Reading substitutions in a nanobody against a biotin/lipoyl-binding protein

How can a binder grip a surface where exposed strand backbone and small nonpolar patches lie among charged side chains? Each polar group it buries needs a partner to replace the water lost. Here that surface belongs to a biotin/lipoyl-binding protein from a Euryarchaeota archaeon.

Target sequence, possibly a single domain: MRFRLVVDGEPRRVEVEQGPEGIVIRVDGAEYRGKVRHVDGGIEVRLGPKWRRVGLVGRTAVTDDGTHEIEISEIEDEASHSGSKARSRSARALPIHAPMPGRVVRVEARVGIQVKRGDTLLVLEAMKMQNEIPAPHDGIVKQVRVVEGDSVIVDQIVAVLEAH

Starting nanobody: QVQLVESGGGLVQPGGSLRLSCAASGFTFSKNLMTWVRQAPGKGPEWIADINKGRSYYRDDSTKGRFTISRDNAKNTLYLQMTSLKPEDTALYYCTALDADGDSDSYAPEYRGPGTQVTVSS

In silico complex, binder last:
Amino acid sequence: MRFRLVVDGEPRRVEVEQGPEGIVIRVDGAEYRGKVRHVDGGIEVRLGPKWRRVGLVGRTAVTDDGTHEIEISEIEDEASHSGSKARSRSARALPIHAPMPGRVVRVEARVGIQVKRGDTLLVLEAMKMQNEIPAPHDGIVKQVRVVEGDSVIVDQIVAVLEAH
Amino acid sequence: QVQLVESGGGLVQPGGSLRLSCAASGFTFSKNLMTWVRQAPGKGPEWIADINKGRSYYRDDSTKGRFTISRDNAKNTLYLQMTSLKPEDTALYYCTALDADGDSDSYAPEYRGPGTQVTVSS
Repeated sequence: MRFRLVVDGEPRRVEVEQGPEGIVIRVDGAEYRGKVRHVDGGIEVRLGPKWRRVGLVGRTAVTDDGTHEIEISEIEDEASHSGSKARSRSARALPIHAPMPGRVVRVEARVGIQVKRGDTLLVLEAMKMQNEIPAPHDGIVKQVRVVEGDSVIVDQIVAVLEAH
Repeated sequence: QVQLVESGGGLVQPGGSLRLSCAASGFTFSKNLMTWVRQAPGKGPEWIADINKGRSYYRDDSTKGRFTISRDNAKNTLYLQMTSLKPEDTALYYCTALDADGDSDSYAPEYRGPGTQVTVSS
């Protein structure tokens, strides 16, 4: 996201990226890394060793060191701006394949849940027998691609794990 | 240098259509599992469809046959044809590539593009 920010009459160009380790902000080319969290009545921001409270009332930002008059304009979202420039990210993933054709009778895996090797991800019914499909490694469930009642075929991907 | 670049998003009225593209480079496109995923504001990522070796799978309850995944291996490009669009289809749409080939009980690299925004509104 990019925008023009005027603080107490002083214009600045701002870029904001949200990543896995927090936010990255560039103000007139100077880069700052930090985190943001929601609190009662506002937000808190950490750009160094301390969290700082920021309140927004109309066009006024209220911070620890006083109030500042702000104006935000020329907002560009990241998708429309970066459509021609690739920013591919990588992670480690493990697709879970159905070992046999069957019908999904129970889904134990849920997105975001941590699993250990051997934990049941889902149960298939094949030839009137229930077959538990275990996690082959520790990980976090990234995707669940089936619901109870679905029919699956051999080698169909039914879930994806993400490395811990 | 794996690259995935999505395009074709935009603002569209309910009932409209869009065709999303995902241009790929830096890996063997035809051997990877290619997936479309979307993420609406305030929600977790939701897979939409994938294609592996010429078989396609869809998330039945979300798309009900309105979306079609395809790929052109000669152009290293993945597509998502969307029709009968609804406001709940509003999300960031991105593609992923995962090496699903081989004997792997092993974790493998998965790549994600930056995404293209689809907004369905009057």

All structures and outcomes here are model predictions, and none comes from an experiment. Numbering is sequential along each chain, with no antibody scheme. Substitutions are always in the binder, and each variant is made from and compared with the incumbent, the best design so far.

1. What does Y107F/A108G/P109E do to CDR3? Binder Tyr107 lies against target Arg92–Leu94, His137 and Leu161–Ala163 and hydrogen-bonds to the Asp138 backbone; binder Ala108 pairs backbones with target Ala93, and binder Pro109 grazes target Ala91 and Arg92. The change is predicted to be harmless but no gain, so the start remains the incumbent. Phe107 keeps the packing without the hydroxyl bond, Gly108 keeps the pairing, and Glu109 forms a possibly compensating salt bridge with target Arg92.

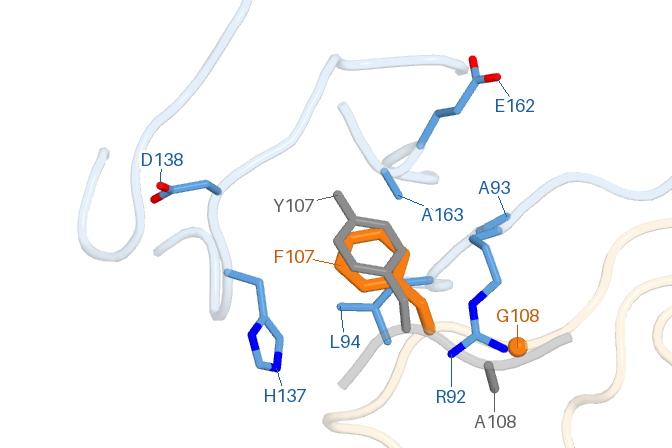
Y107F/A108G near target Arg92, Ala93 and Asp138, with old side chains gray, new ones orange and target residues blue. These views use one predicted model apiece and draw its polar contacts as dashes; the description keeps to bonds found in a majority of the models.

2. How does T35D/Y107Q/Y111W fare? Besides Tyr107, it replaces binder Thr35, which brushes target Arg145, and binder Tyr111, which rests on target Ser90. It is computed to be strongly unfavorable. No reliable pose emerges; losing the aromatic ring at 107 is one plausible cause.

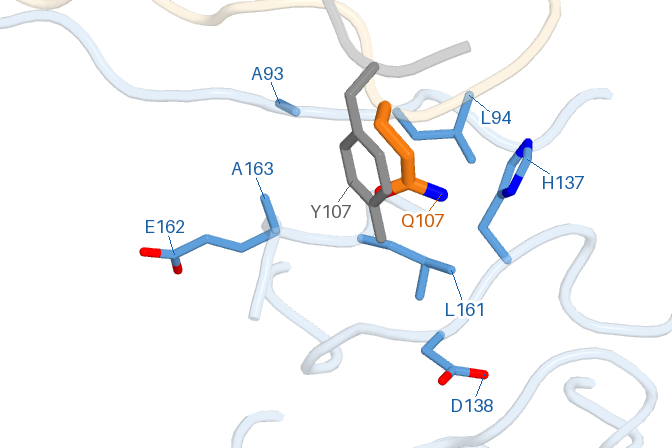
Y107Q overlaid on the earlier pose, near target Leu94, His137 and Leu161.

3. What follows from N32Y/G102P/D105N? Binder Asn32 and Gly102 have no lasting contacts, while binder Asp105 meets target Pro136 and His137. The modelled interface improves greatly, and this variant becomes the incumbent. In a shifted pose, Pro102 sits against target His97 and Asp155, Asn105 keeps the old contacts, and Tyr32 has no steady partner. Proline may both stiffen the loop and add nonpolar contact, though its share is not isolated.

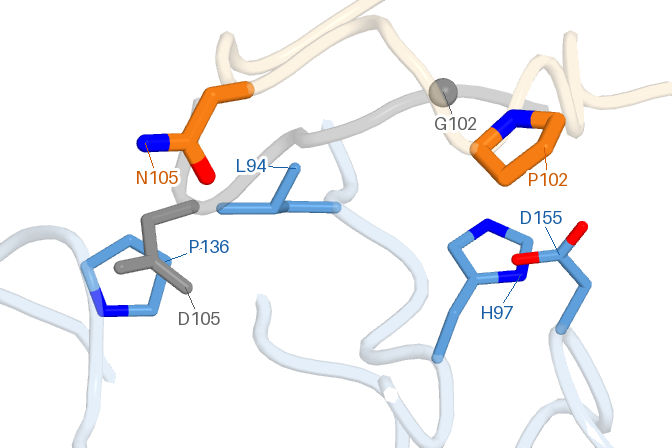
D105N/G102P near target His97, Pro136 and Asp155, with the old binder overlaid on the new pose.

4. Does S106I/A108T matter? Binder Ser106 only skims target Ala93, Leu94 and His137, and binder Ala108 pairs with the target Ala93 backbone. The variant outperforms by a wide margin in silico and is carried forward. Thr108 keeps the pairing and Ile106 makes only light contact, but the pose shifts, bringing binder Val2 onto target Pro20 and binder Thr28 into hydrogen bonds with target Glu21. The β-branched side chains may favor an extended loop that seats the binder differently.

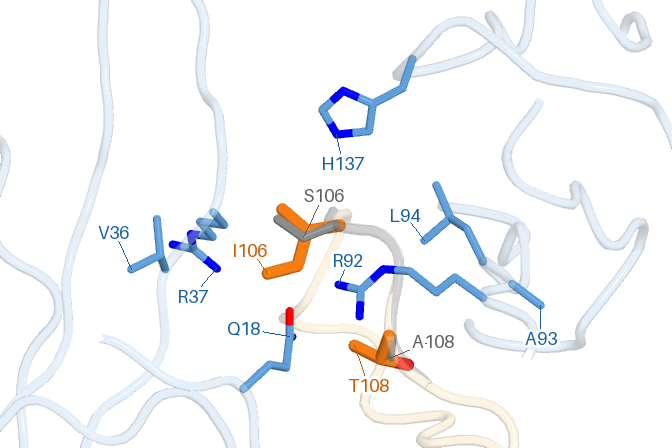
A108T/S106I near target Gln18, Val36 and Ala93, with the old binder overlaid on the new pose.

5. What about N105S/I106P? Binder Asn105 now lies against target Arg37 and hydrogen-bonds to His38 and His137, while binder Ile106 is scarcely engaged. The pair is expected to hurt badly. The complex cannot be placed with confidence; serine may be too short, or proline may distort the loop.

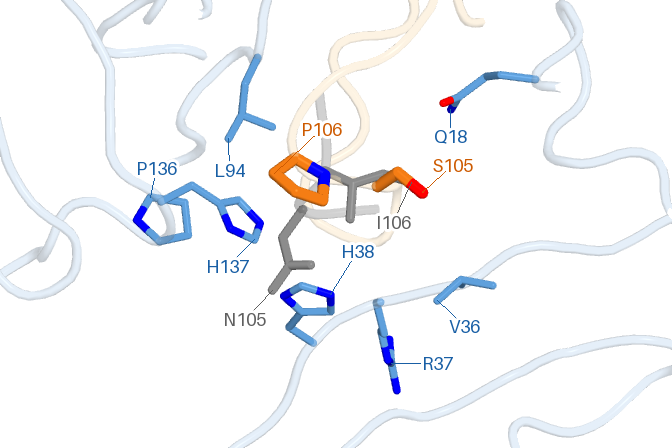
I106P/N105S overlaid on the earlier pose, near target Arg37, His38 and His137.

6. How does the site respond to L98F/T108F? Binder Leu98 covers target Ala93 and Pro95, beside the backbone pairing of binder Thr108. The modelled interface deteriorates sharply. No dependable pose remains, perhaps because the rings crowd the paired strands.

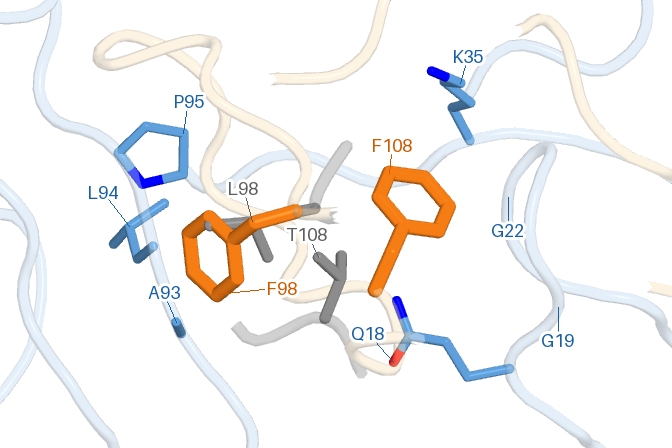
L98F/T108F overlaid on the earlier pose, near target Gln18, Ala93 and Pro95.

7. What is the effect of Y57Q/Y107L/T108R? Binder Tyr57 bonds to the target Val144 backbone and leans on Arg145; binder Tyr107 now also bonds to the target Glu162 backbone, and binder Thr108 pairs with target Ala93. The combination is predicted to be harmful. Gln57 bonds to target Gln156 and Ile157, and Arg108 reaches target Pro95, but Leu107 loses target Leu94, Asp138 and Leu161–Ala163. The gains apparently do not repay what the tyrosines supplied.

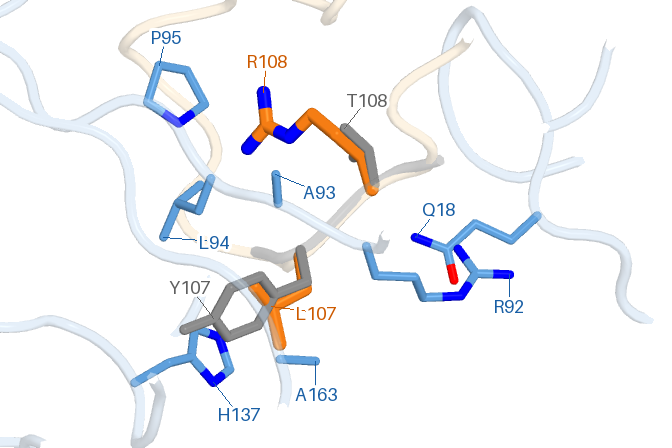
Y107L/T108R near target Arg92, Pro95 and His137.

8. Where does D103T/Y107F rank? Binder Asp103 forms a salt bridge with target Arg37 and touches Trp51, while the binder Tyr107 hydroxyl bonds to target backbone. This variant underperforms in silico. Thr103 disengages, Phe107 keeps its packing without the hydroxyl bonds, and a pose shift undoes the contacts of binder Val2 and Thr28. Since variant 1 tolerates Phe107, the lost salt bridge is a reasonable suspect, although the background differs.

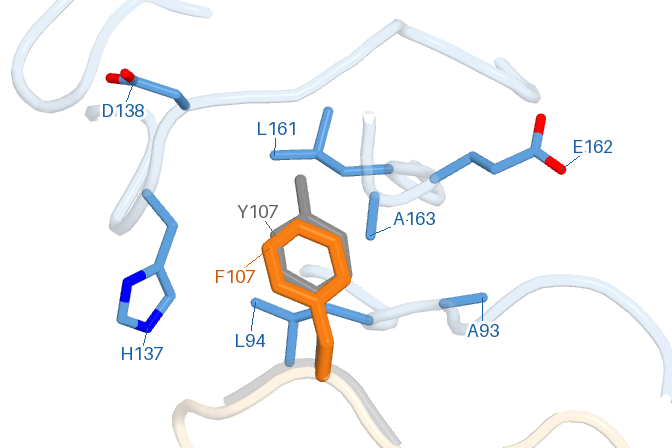
Y107F near target His137, Asp138 and Glu162, with the old binder overlaid on the new pose.

9. What happens with Y32H/Y57F? Binder Tyr32 now touches target Pro20 and bonds to its backbone, and binder Tyr57 engages target Val144 and Arg145. The exchange is computed to be unfavorable. His32 preserves its contacts, whereas Phe57 moves to target Ile153 and Gln156, and binder Asp103 loses its salt bridge. The missing hydroxyl at 57 may be responsible, consistent with variant 7.

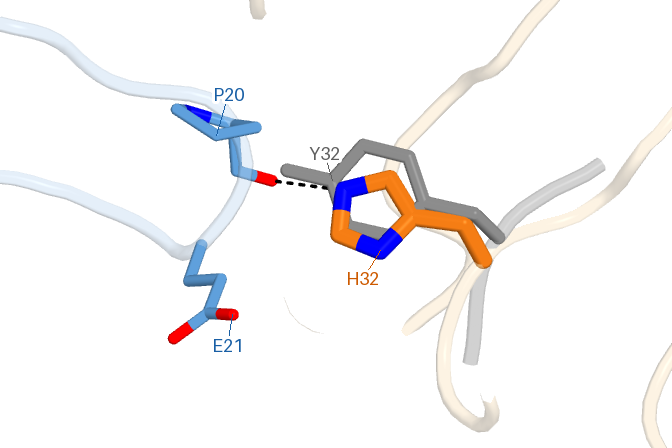
Y32H beside target Pro20 and Glu21.

10. Does A100V/N105G/I106E help or hurt? The binder Ala100 backbone bonds to target His97, binder Asn105 holds target Arg37 and His38, and binder Ile106 makes glancing contacts. It is expected to hurt considerably. Val100 adds packing with target Pro95 and Ile157, and Glu106 bonds to target His137, but Gly105 releases target Arg37 and His38, and binder Val2 and Thr28 disengage. Glycine may leave the loop too loose.

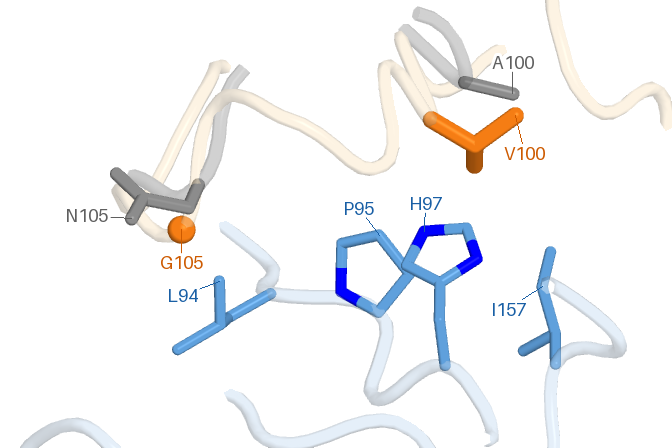
N105G/A100V near target Pro95, His97 and Ile157, with the old binder overlaid on the new pose.

11. How does R55V/N105G/Y107P compare? Binder Arg55 lies along target Ile153 and Gln156, and binder Asn105 and Tyr107 both meet target His137 among their other partners. The variant underperforms severely in silico. Val55 has no steady contact, Gly105 merely brushes target Leu94, and Pro107 packs only against target His137 and Ala163. The smaller side chains probably surrender too much surface.

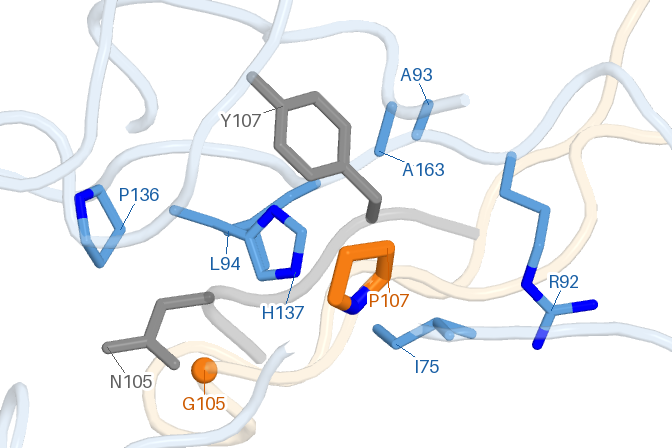
Y107P/N105G near target Leu94, His137 and Ala163.

12. What comes of T108G/P109T? Binder Thr108 pairs with target Ala93, and binder Pro109 rests against target Gln18 and Arg92. The result is computed to be very unfavorable. Gly108 keeps the pairing and Thr109 hydrogen-bonds to target Arg92, so the contacts hardly explain so large a drop. Added flexibility might, though Gly108 is tolerated in the different setting of variant 1.

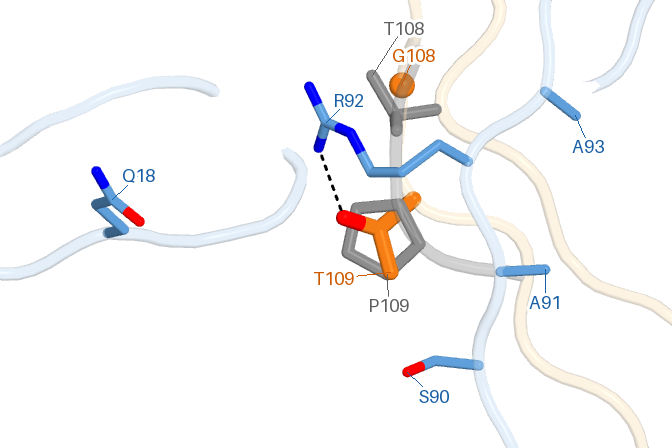
T108G/P109T near target Gln18, Arg92 and Ala93.

13. What does P102Y/N105F/Y107I bring? Binder Pro102 meets target His97 and Asp155, while binder Asn105 and Tyr107 combine packing with bonds to target backbone. It is predicted to be highly harmful. There is no trustworthy pose to inspect, but the substitutions remove both a loop constraint and hydrogen-bonding groups, and either could matter.

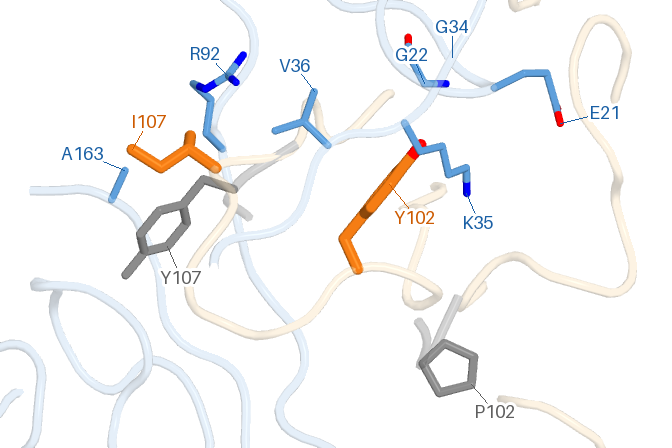
Y107I/P102Y overlaid on the earlier pose, with target Glu21, Lys35 and Arg92.

14. How does N105G/I106E/T108G perform? These binder positions respectively hold target Arg37 and His38, skim Val36, and pair with Ala93. The modelled interface deteriorates greatly. Backbone bonds to target His137 and Ala93 survive, but the Asn105 side-chain contacts vanish, Glu106 makes little contact, and binder Val2 and Thr28 disengage. Loop flexibility is again a likely contributor.

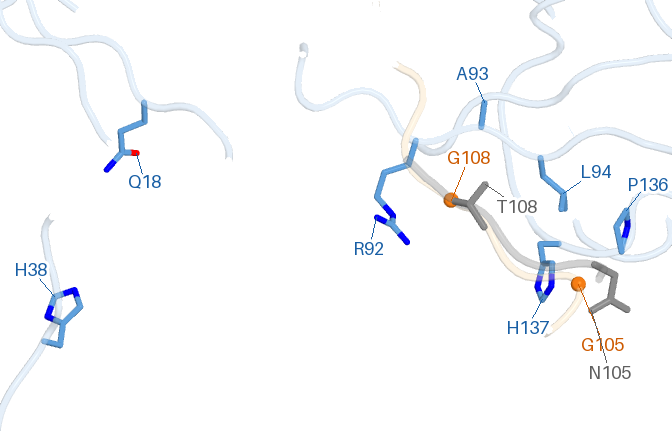
N105G/T108G near target His38, Ala93 and His137.

15. What do the lysines of Y57K/L98K do? Binder Tyr57 lies against target Arg145, and binder Leu98 against target Ala93 and Pro95. They are expected to hurt substantially. No convincing pose is found; positive charge plausibly suits neither a neighboring arginine nor a nonpolar patch.

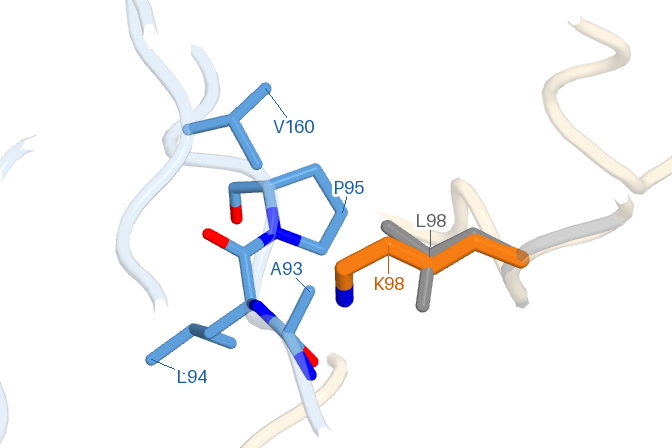
L98K overlaid on the earlier pose, near target Ala93, Pro95 and Val160.

16. What if D99N/I106E relocates a negative charge? Binder Asp99 forms a salt bridge with target Lys35, and binder Ile106 lightly touches target Val36 and His137. The move is predicted to be harmless, ranking about level, and the incumbent stays. Asn99 bonds to the target Pro20 backbone, while Glu106 meets target Val36 and bonds to His38 and His137. These gains may offset the salt bridges lost at binder 99 and 103, and they suggest that Glu106 alone does not explain variants 10 and 14.

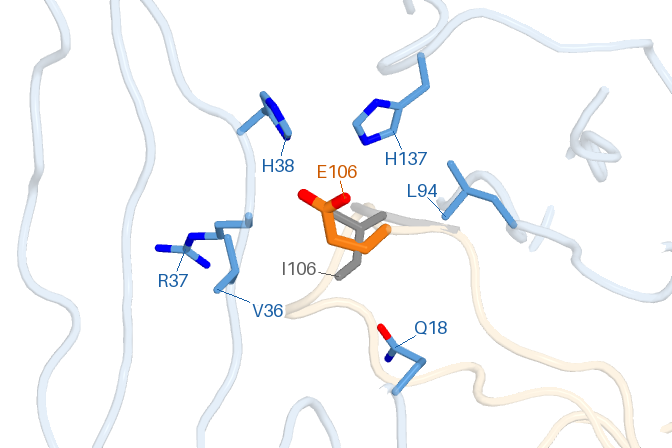
I106E near target Val36, His38 and His137.

17. Where does L33H/D101N/Y111L lead? Binder Leu33 touches target Ile157, binder Asp101 pairs with target Lys35, and binder Tyr111 now covers target Pro20. In silico, it underperforms heavily. His33 keeps its packing and bonds to target His97, but Asn101 loses the salt bridge and Leu111 leaves target Pro20 as the pose shifts. Those losses, with the contacts of binder Val2 and Thr28, probably outweigh the gains.

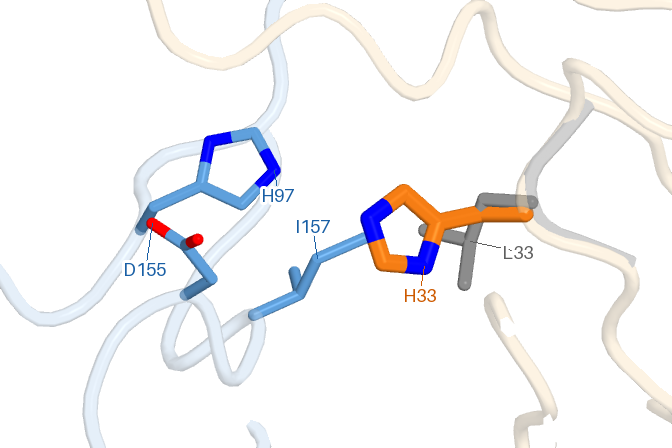
L33H near target His97, Asp155 and Ile157, with the old binder overlaid on the new pose.

18. What results from N52L/Y107K? Binder Asn52 touches target Ile157, and binder Tyr107 lies among target Arg92, Leu94, His137 and Leu161. The pair is computed to be deeply unfavorable. The pose is uncertain, but lysine seems a poor substitute for a broad ring beside an arginine.

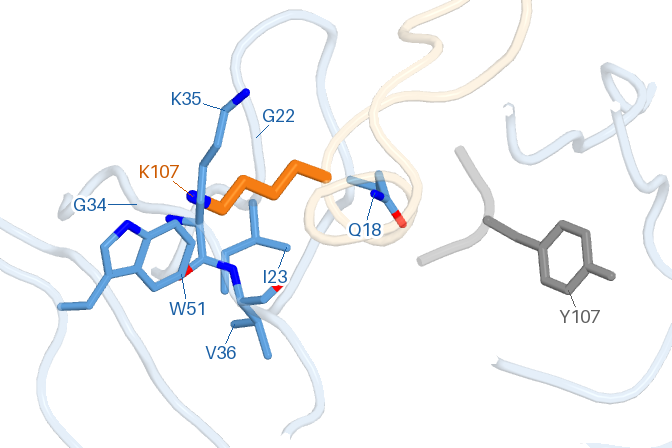
Y107K overlaid on the earlier pose, with target Gln18, Lys35 and Trp51.

The best design overall is variant 4, which carries N32Y/G102P/D105N/S106I/A108T. It far outperforms the start in silico, and its interface is predicted with confidence.

Its sequence: QVQLVESGGGLVQPGGSLRLSCAASGFTFSKYLMTWVRQAPGKGPEWIADINKGRSYYRDDSTKGRFTISRDNAKNTLYLQMTSLKPEDTALYYCTALDADPDSNIYTPEYRGPGTQVTVSS

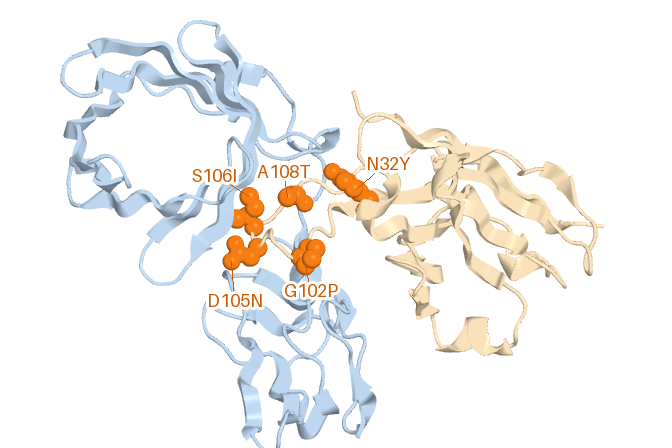
The whole final complex, with the target pale blue, the binder pale orange and side chains that differ from the start as orange spheres.

The predictions favor a CDR3 that runs along target Ala91–Ala93, making backbone hydrogen bonds from binder positions 107, 108 and 110. Tyrosine suits 107, where its ring packs broadly and its hydroxyl reaches target backbone. The preferred binder loop has Pro102, Asn105, Thr108 and Pro109, which probably hold its shape as well as touching the target, while 106 appears more permissive.

Around that core, the favored binder sets Asp50, Asp101, Asp103 and Glu110 opposite target Arg145, Lys35, Arg37 and Lys142, respectively. It places Leu98 on target Ala93 and Pro95, Tyr57 by the target Val144 backbone, and aromatic rings at 32 and 111 against target Pro20. The predictions disfavor nonaromatic residues at binder 107, glycine at 105, bulk or charge at 98, and loss of tyrosine at 57. Because every variant combines substitutions, each of these single-position preferences is an inference.